The target is a type I restriction endonuclease from the Terrabacteria group, possibly a single domain of it.

Target sequence: MPAWEQRKFSEIAHRSSNASSDPTLLNVEYDDIVSGQGILNKDLNDKAGGKSGLLFEPGDVLYGKLRPYLQNWLLPAFTGIAVGDWWVLKPDEVTSNYLYTMVKSEAFSTVANVSAGSKMPRADWSLISETEFSIPASSNEQEAIGSFFSRLDRLITLHQREPPRMMKEGKNANQYQ

Starting binder: MKKKKINSEEFDKEFARFKDKFKDGDEKETYEILKEFRKSFLSGIGDPDFNAKFFMEILEEIEEYFEKRK

Here is the predicted structure of the unmutated complex.
């Protein structure tokens, strides 16, 4: 069997559309993310809650669709509400770690940023969902690749010479398990 | 970044250069090298010619390097 297969993104993952305003759930907004690093810049319990948005669960990928070159993304290990311009992506053919790695890839980012000329560009779901991406045929390889990238990201974060403000506090999505 | 395909000869040359910088570099240079490695990985993933085993082997060497320094 081939090591890698071509799949439309619509076969790889789907957007969740479950709305929620449950006041007991933490809210995640763009302002809560250290852009490009996929970590929180604050303790979400210090925020006013009760906003409306899309329900997410552990293992869902939060992808900031508004001006995607700003790189607002998160792989939460907790249940909460994504408030604002998010895709909440649930994996169908890949592991959560692989999906998170994939949406950061150059191949994905190129398609997500195709909205030339707009001041407030949004990633185009129709274009993304119809685009073919290569994925590993084996879920074991998917998990190995996703775990590898997660380890690399953490290594870089730990060894930053001048880290962002929140890196000194070590906050991440896993702290709310 | 410019590379649509990363052949093994070109990558080996770039990685050998990174390894030399790990041996002699300061902490800031090490951070920049890790960022370049991450960028190379992300530019390759999703490409049908991507060789994941090659990158995973290299990461194991990088992790061993940092473990020995800690």
């Amino acid at each position: 069997m081939p090591a890698w297969e071509q799949r439309k993104f619509s076969e790889i993952a789907h957007r969740s559309s479950n709305a929620s305003s449950d006041p007991t759930l933490l809210n995640v907004e763009y302002d809560d993310i250290v852009s490009g690093q996929g970590i929180l810049n604050k303790d979400l319990n210090d925020k006013a809650g009760g906003k409306s948005g899309l329900l997410f669960e552990p293992g869902d990928v939060l992808y900031g669709k508004l001006r995607p070159y700003l790189q607002n993304w998160l792989l939460p290990a907790f249940t909460g509400i994504a408030v604002g311009d998010w895709w909440v992506l649930k994996p169908d053919e890949v592991t959560s770690n692989y999906l998170y790695t994939m949406v950061k890839s150059e191949a994905f980012s190129t398609v997500a940023n195709v909205s030339a000329g707009s001041k407030m560009p949004r990633a185009d779901w129709s274009l993304i969902s119809e685009t073919e991406f290569s994925i590993p045929a084996s879920s074991n390889e998917q998990e190995a690749i996703g775990s590898f990238f997660s380890r690399l990201d953490r290594l870089i974060t730990l060894h930053q010479r001048e880290p962002p403000r929140m890196m000194k506090e070590g906050k991440n999505a896993n702290q709310y398990q | 970044m410019k590379k649509k395909k990363i052949n093994s000869e070109e990558f080996d040359k770039e990685f050998a250069r990174f390894k030399d910088k790990f041996k002699d570099g300061d902490e800031k240079e090490t951070y920049e090298i890790l960022k370049e490695f991450r960028k190379s990985f992300l530019s390759g993933i999703g490409d049908p010619d991507f060789n994941a085993k090659f990158f995973m082997e290299i990461l194991e060497e990088i992790e061993e390097y940092f473990e020995k320094r800690k």

Every structure and binding outcome here comes from prediction, and none has been measured.

Round 1 makes I45Y and P48L, and predicted binding is weaker than for the starting design, which stays the template. In the binder's loop, Ile45 rests against the target's Tyr98 and Ser105, while Pro48 grazes its Gln6 and Ser134. The variant has no reliable pose, so its contacts can't be read. A bulkier ring or the loss of proline's stiffness might unsettle the loop.

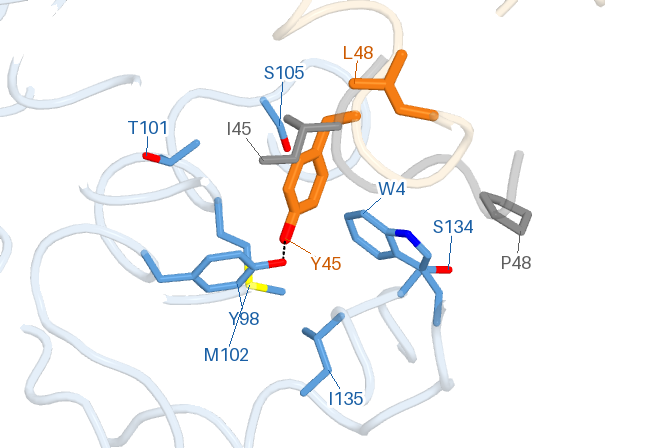
I45Y and P48L near the target's Trp4, Tyr98, Ser105 and Ser134, with old side chains in gray, new ones in orange and target residues in blue. Each close-up shows one of several predicted models, with close polar atoms joined by dashes; a bond that most other predictions lack is treated as absent in the text.

Round 2 tries M56N and F66I, both in helix 3: a probable improvement in the model, and the new template. The binder's Met56 lies on the target's Ala144, Ile145 and Phe148, whereas Asn56 hydrogen bonds to the target's Arg151. Ile66 only brushes the target's Leu155 and His159, where Phe66 packed. Elsewhere, the binder's Ile45 gains contact with the target's Thr101 and Phe149. The benefit may come from the new bond or the repacking, and neither substitution can claim it alone.

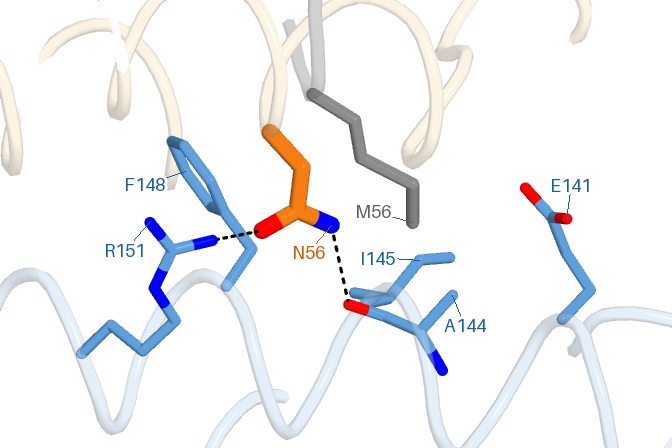
M56N beside the target's Ala144, Ile145, Phe148 and Arg151.

What E27N and R38T produce in round 3 is much weaker predicted binding, and both are dropped. Arg38, in the binder's helix 2, forms a salt bridge with the target's Asp153, hydrogen bonds to its Gln37 and Gly36 backbone, and lies along its Phe149, Leu152 and Ile156. Short, uncharged threonine keeps only faint contact, and the pose shifts. The binder's Glu27 has no steady partner to lose, so the arginine is the likelier cause.

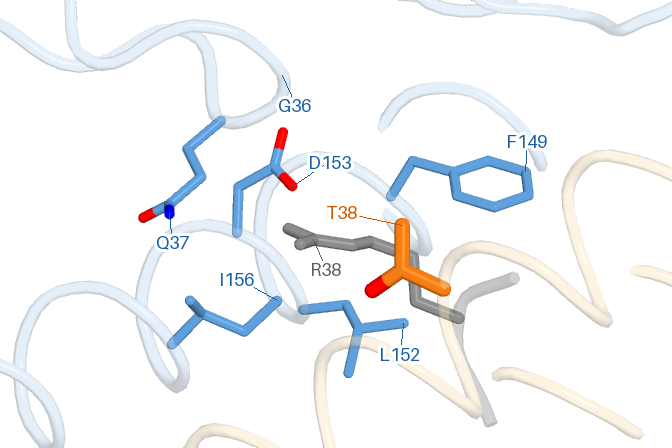
R38T with the target's Gly36, Gln37, Phe149, Leu152, Asp153 and Ile156.

Round 4 assesses F50M with A52G, and the variant is predicted to bind more tightly, so it becomes the template. In the binder's loop, Met50 only skims the target's Trp4 and Ile145, which Phe50 leaned on. Gly52, in helix 3, gives up alanine's packing but keeps the backbone hydrogen bond to the target's Glu141. Smaller residues may let the rest settle closer: the binder's Pro48, Ile58 and Phe22 now meet the target's Trp4, Phe148 and His159, respectively.

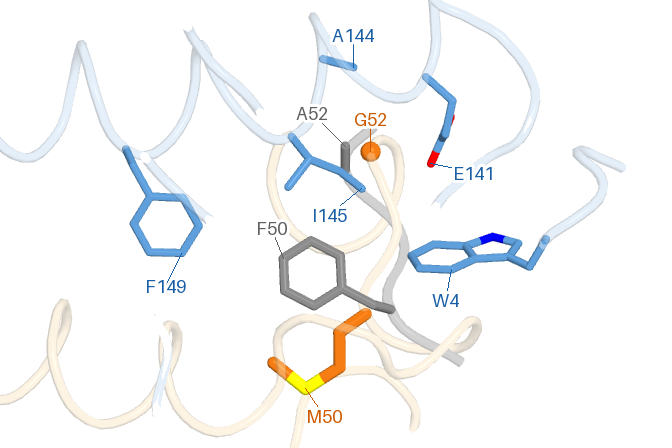
A52G and F50M near the target's Trp4, Glu141, Ala144 and Ile145.

D47N and N51D come in round 5: a probable impairment of modelled binding, so the template stays. Position 47 of the binder's loop hardly reaches the target's Trp4 with either side chain. At position 51, a neutral asparagine gives way to an aspartate close to the target's Glu141, and repulsion between the two acids plausibly explains the decline.

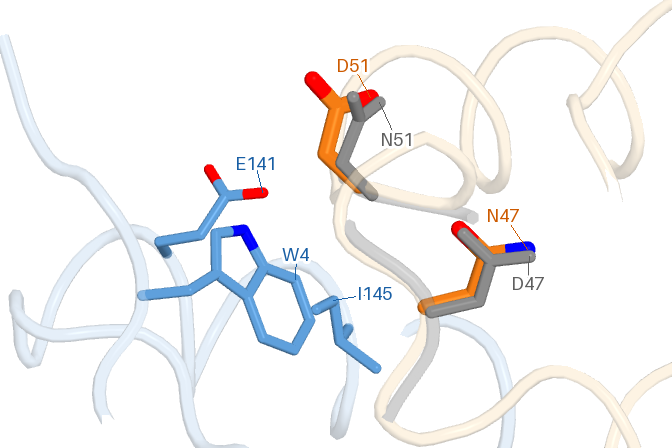
N51D and D47N near the target's Trp4, Glu141 and Ile145.

In round 6, E63I and Y65I yield essentially unaltered predicted binding and are not kept. Glu63, in the binder's helix 3, forms a salt bridge with the target's Arg151, which isoleucine only grazes. Position 65 has no steady target contact before or after. The bridge appears dispensable, though small gains elsewhere could mask its loss.

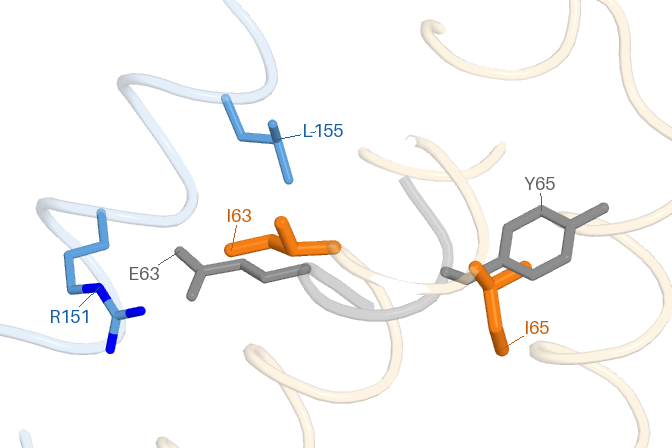
E63I and Y65I with the target's Arg151 and Leu155.

Round 7 tests K35L and S43A in helix 2, and computed binding falls below the template's, so neither stays. The binder's residue 35 still sits on the target's Ile156, and its residue 43 on the target's Glu106. Both become less polar, but the contacts don't explain the result.

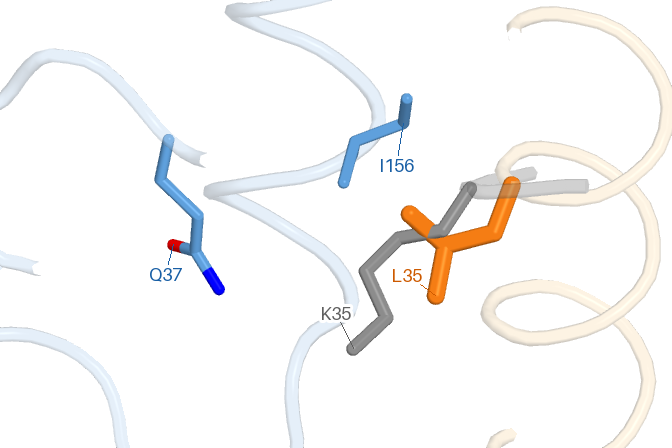
K35L beside the target's Gln37 and Ile156.

Round 8 brings R38N and E60D: a likely setback by prediction, and the template holds. The binder's Asn38 still packs against the target's Leu152 and Ile156, but lacks arginine's salt bridge to Asp153 and hydrogen bond to Gln37. In helix 3, Asp60 pairs with the target's Arg151, where Glu60 had no steady partner. That new bridge apparently fails to offset the losses, which include the bond from the binder's Gly46 backbone to the target's Ser134.

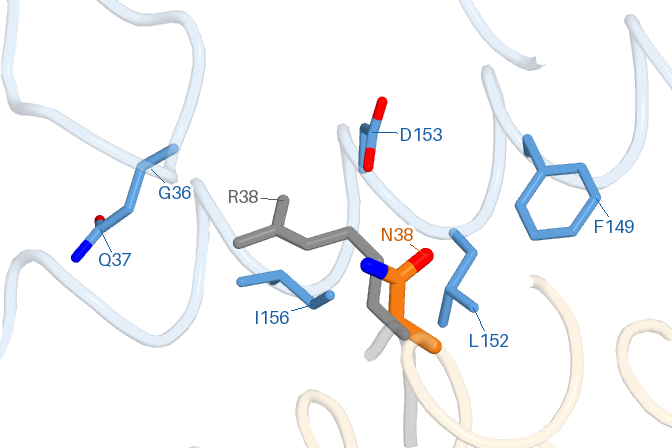
R38N with the target's Gln37, Leu152, Asp153 and Ile156.

F41G and E63I, in round 9, produce far weaker predicted binding and are discarded. Phe41, in the binder's helix 2, nestles against the target's Phe148 and Phe149. Glycine leaves almost nothing there, and the pose moves. Ile63 again loses the bridge to the target's Arg151, but that was tolerated in round 6, which points to the missing ring. Glycine may also loosen the helix.

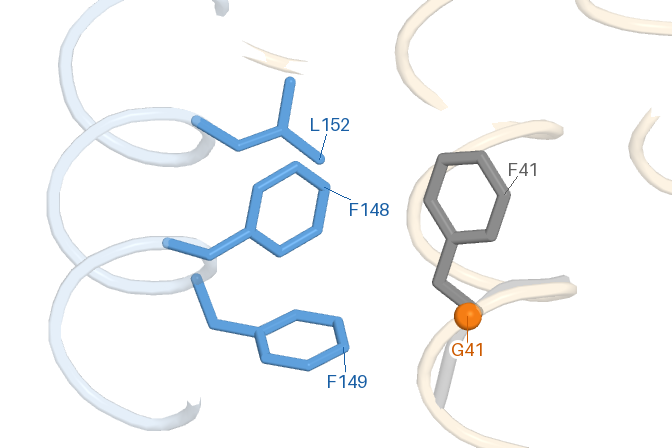
F41G facing the target's Phe148, Phe149 and Leu152.

Round 10 pairs K35R with R38G, and binding is predicted to be much weaker than the template's, which is retained. The binder's Lys35 had rested on the target's Ile156, and Arg38 had tied into the target's Gln37 and Asp153. No trustworthy pose emerges for the variant. Losing Arg38 is again the suspect, and an arginine one helical turn away does not rescue the design.

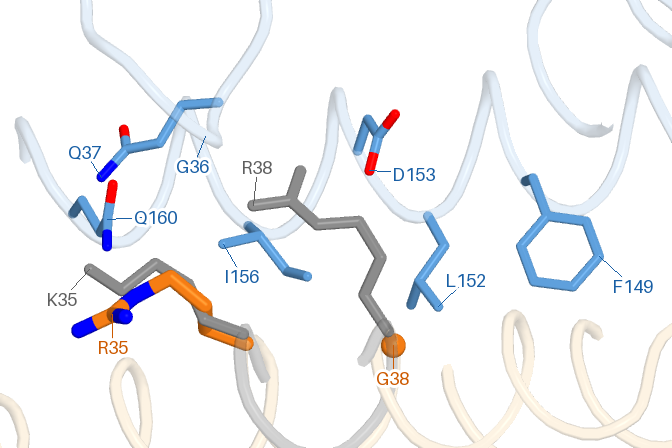
R38G and K35R near the target's Gln37, Asp153, Ile156 and Gln160.

Round 11 introduces Y31Q and S43Q in helix 2: a probable gain in predicted binding, and both join the template. The binder's Tyr31 packs on the target's Ile156, His159 and Gln160 and hydrogen bonds to that glutamine. Gln31 stays against His159 and Gln160 but bonds to the backbone of Ile156 and His159. Its flexible amide seems suited to the end of this target helix, where backbone groups are typically exposed. The binder's Leu34 also gains contact with the target's Leu152, while Gln43, like serine, rests on the target's Glu106.

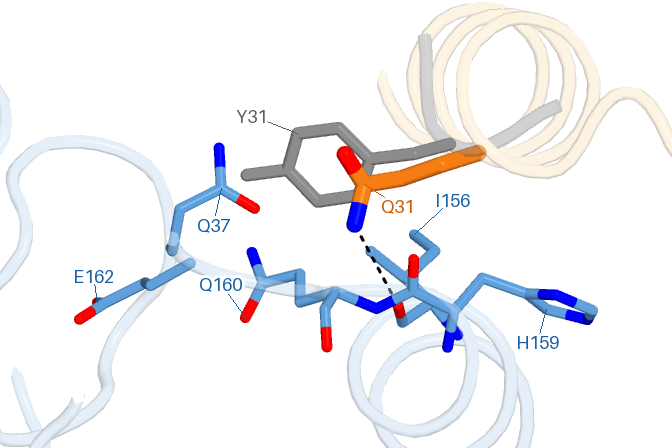
Y31Q beside the target's Ile156, His159 and Gln160.

What L34P and F41L give in round 12 is a large drop in predicted binding, so the template is unchanged. The binder's Leu34 covers the target's Leu152, Leu155 and Ile156, and proline holds none of them. Proline also disrupts helices, which may be why the binder's nearby Gln31 and Lys35 lose their hold on Ile156. Leu41 still meets the target's Phe148 and Phe149, making L34P the likelier cause.

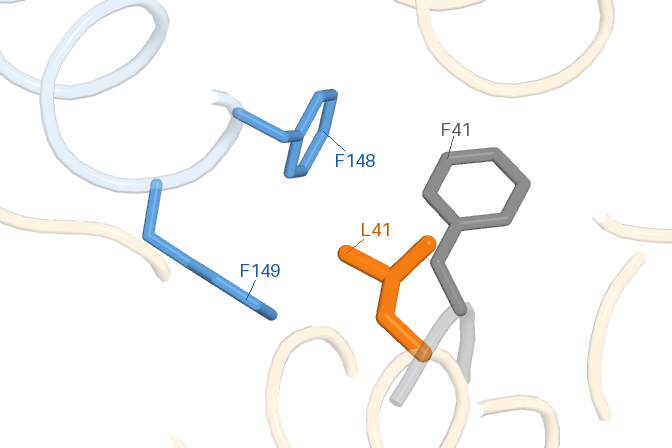
F41L against the target's Phe148 and Phe149.

Round 13 examines E60D with K70Q, and modelled binding is weaker than the template's, so both are set aside. The binder's Asp60 again bridges to the target's Arg151, while its terminal residue 70 has no steady contact either way. Meanwhile, the binder's Arg38 and Gly46 lose their hydrogen bonds to the target's Gln37 and Ser134. The new bridge may come at the expense of the fit elsewhere.

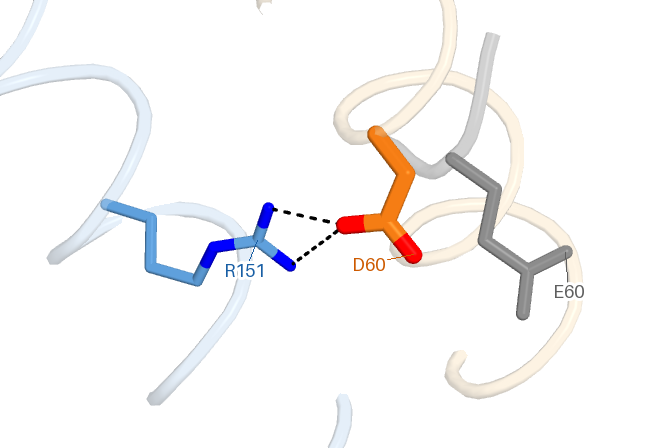
E60D beside the target's Arg151.

Round 14 combines Q31Y and R38N: a probable loss in the model, and neither is adopted. The binder's Tyr31 hydrogen bonds to the target's Gln37 and Gln160, but gives up glutamine's backbone bonds. Asn38 once more lacks the links to the target's Asp153 and Gln37. Either change could account for the result.

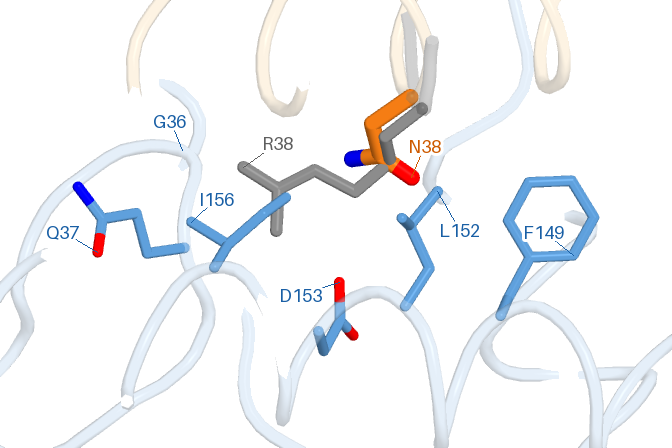
R38N near the target's Gln37, Phe149, Leu152, Asp153 and Ile156.

Q31Y and E60D, in round 15, produce weaker predicted binding, and the template stands. The binder's Tyr31 packs on the target's Ile156, His159 and Gln160 without glutamine's backbone bonds, and Asp60 bridges to the target's Arg151. The pattern fits a preference for glutamine at 31, although Asp60 has also accompanied a decline each time it appears.

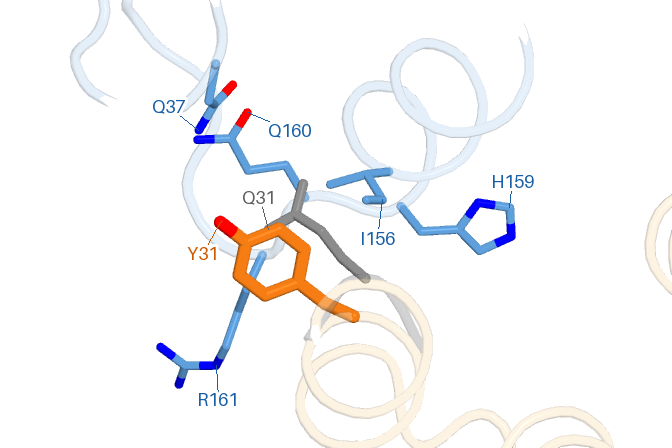
Q31Y with the target's Ile156, His159 and Gln160.

The best design is the round 11 template, which carries Y31Q, S43Q, F50M, A52G, M56N and F66I. It has a confidently modelled interface and is predicted to bind far better than the start.

Final binder: MKKKKINSEEFDKEFARFKDKFKDGDEKETQEILKEFRKSFLQGIGDPDMNGKFFNEILEEIEEYIEKRK

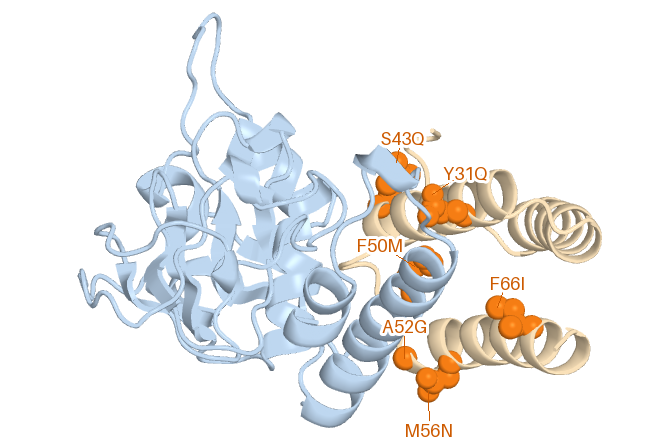
The final complex, with the target in pale blue, the binder in pale orange and side chains that differ from the start as orange spheres.

The predictions favor a binder that covers the hydrophobic face of the target helix running through Ile145, Phe148, Phe149, Leu152, Leu155 and Ile156. On the binder, that means substantial nonpolar side chains at 34 and 41, supported by Leu42, Ile45, Phe55, Ile58 and Leu59. Position 38 appears to need arginine, long enough to lie across that face and charged to pair with the target's Asp153. At 31, glutamine seems preferred for reaching the target's backbone. Smaller residues at 50, 52, 56 and 66 do well in the pairs tried.

The models disfavor shortening the binder's Arg38, putting proline at 34 or glycine at 41, and placing an acid near the target's Glu141. Salt bridges to the target's Arg151 seem to offer little, so the predictions favor preserving the hydrophobic contact and its polar anchors over adding charge pairs there.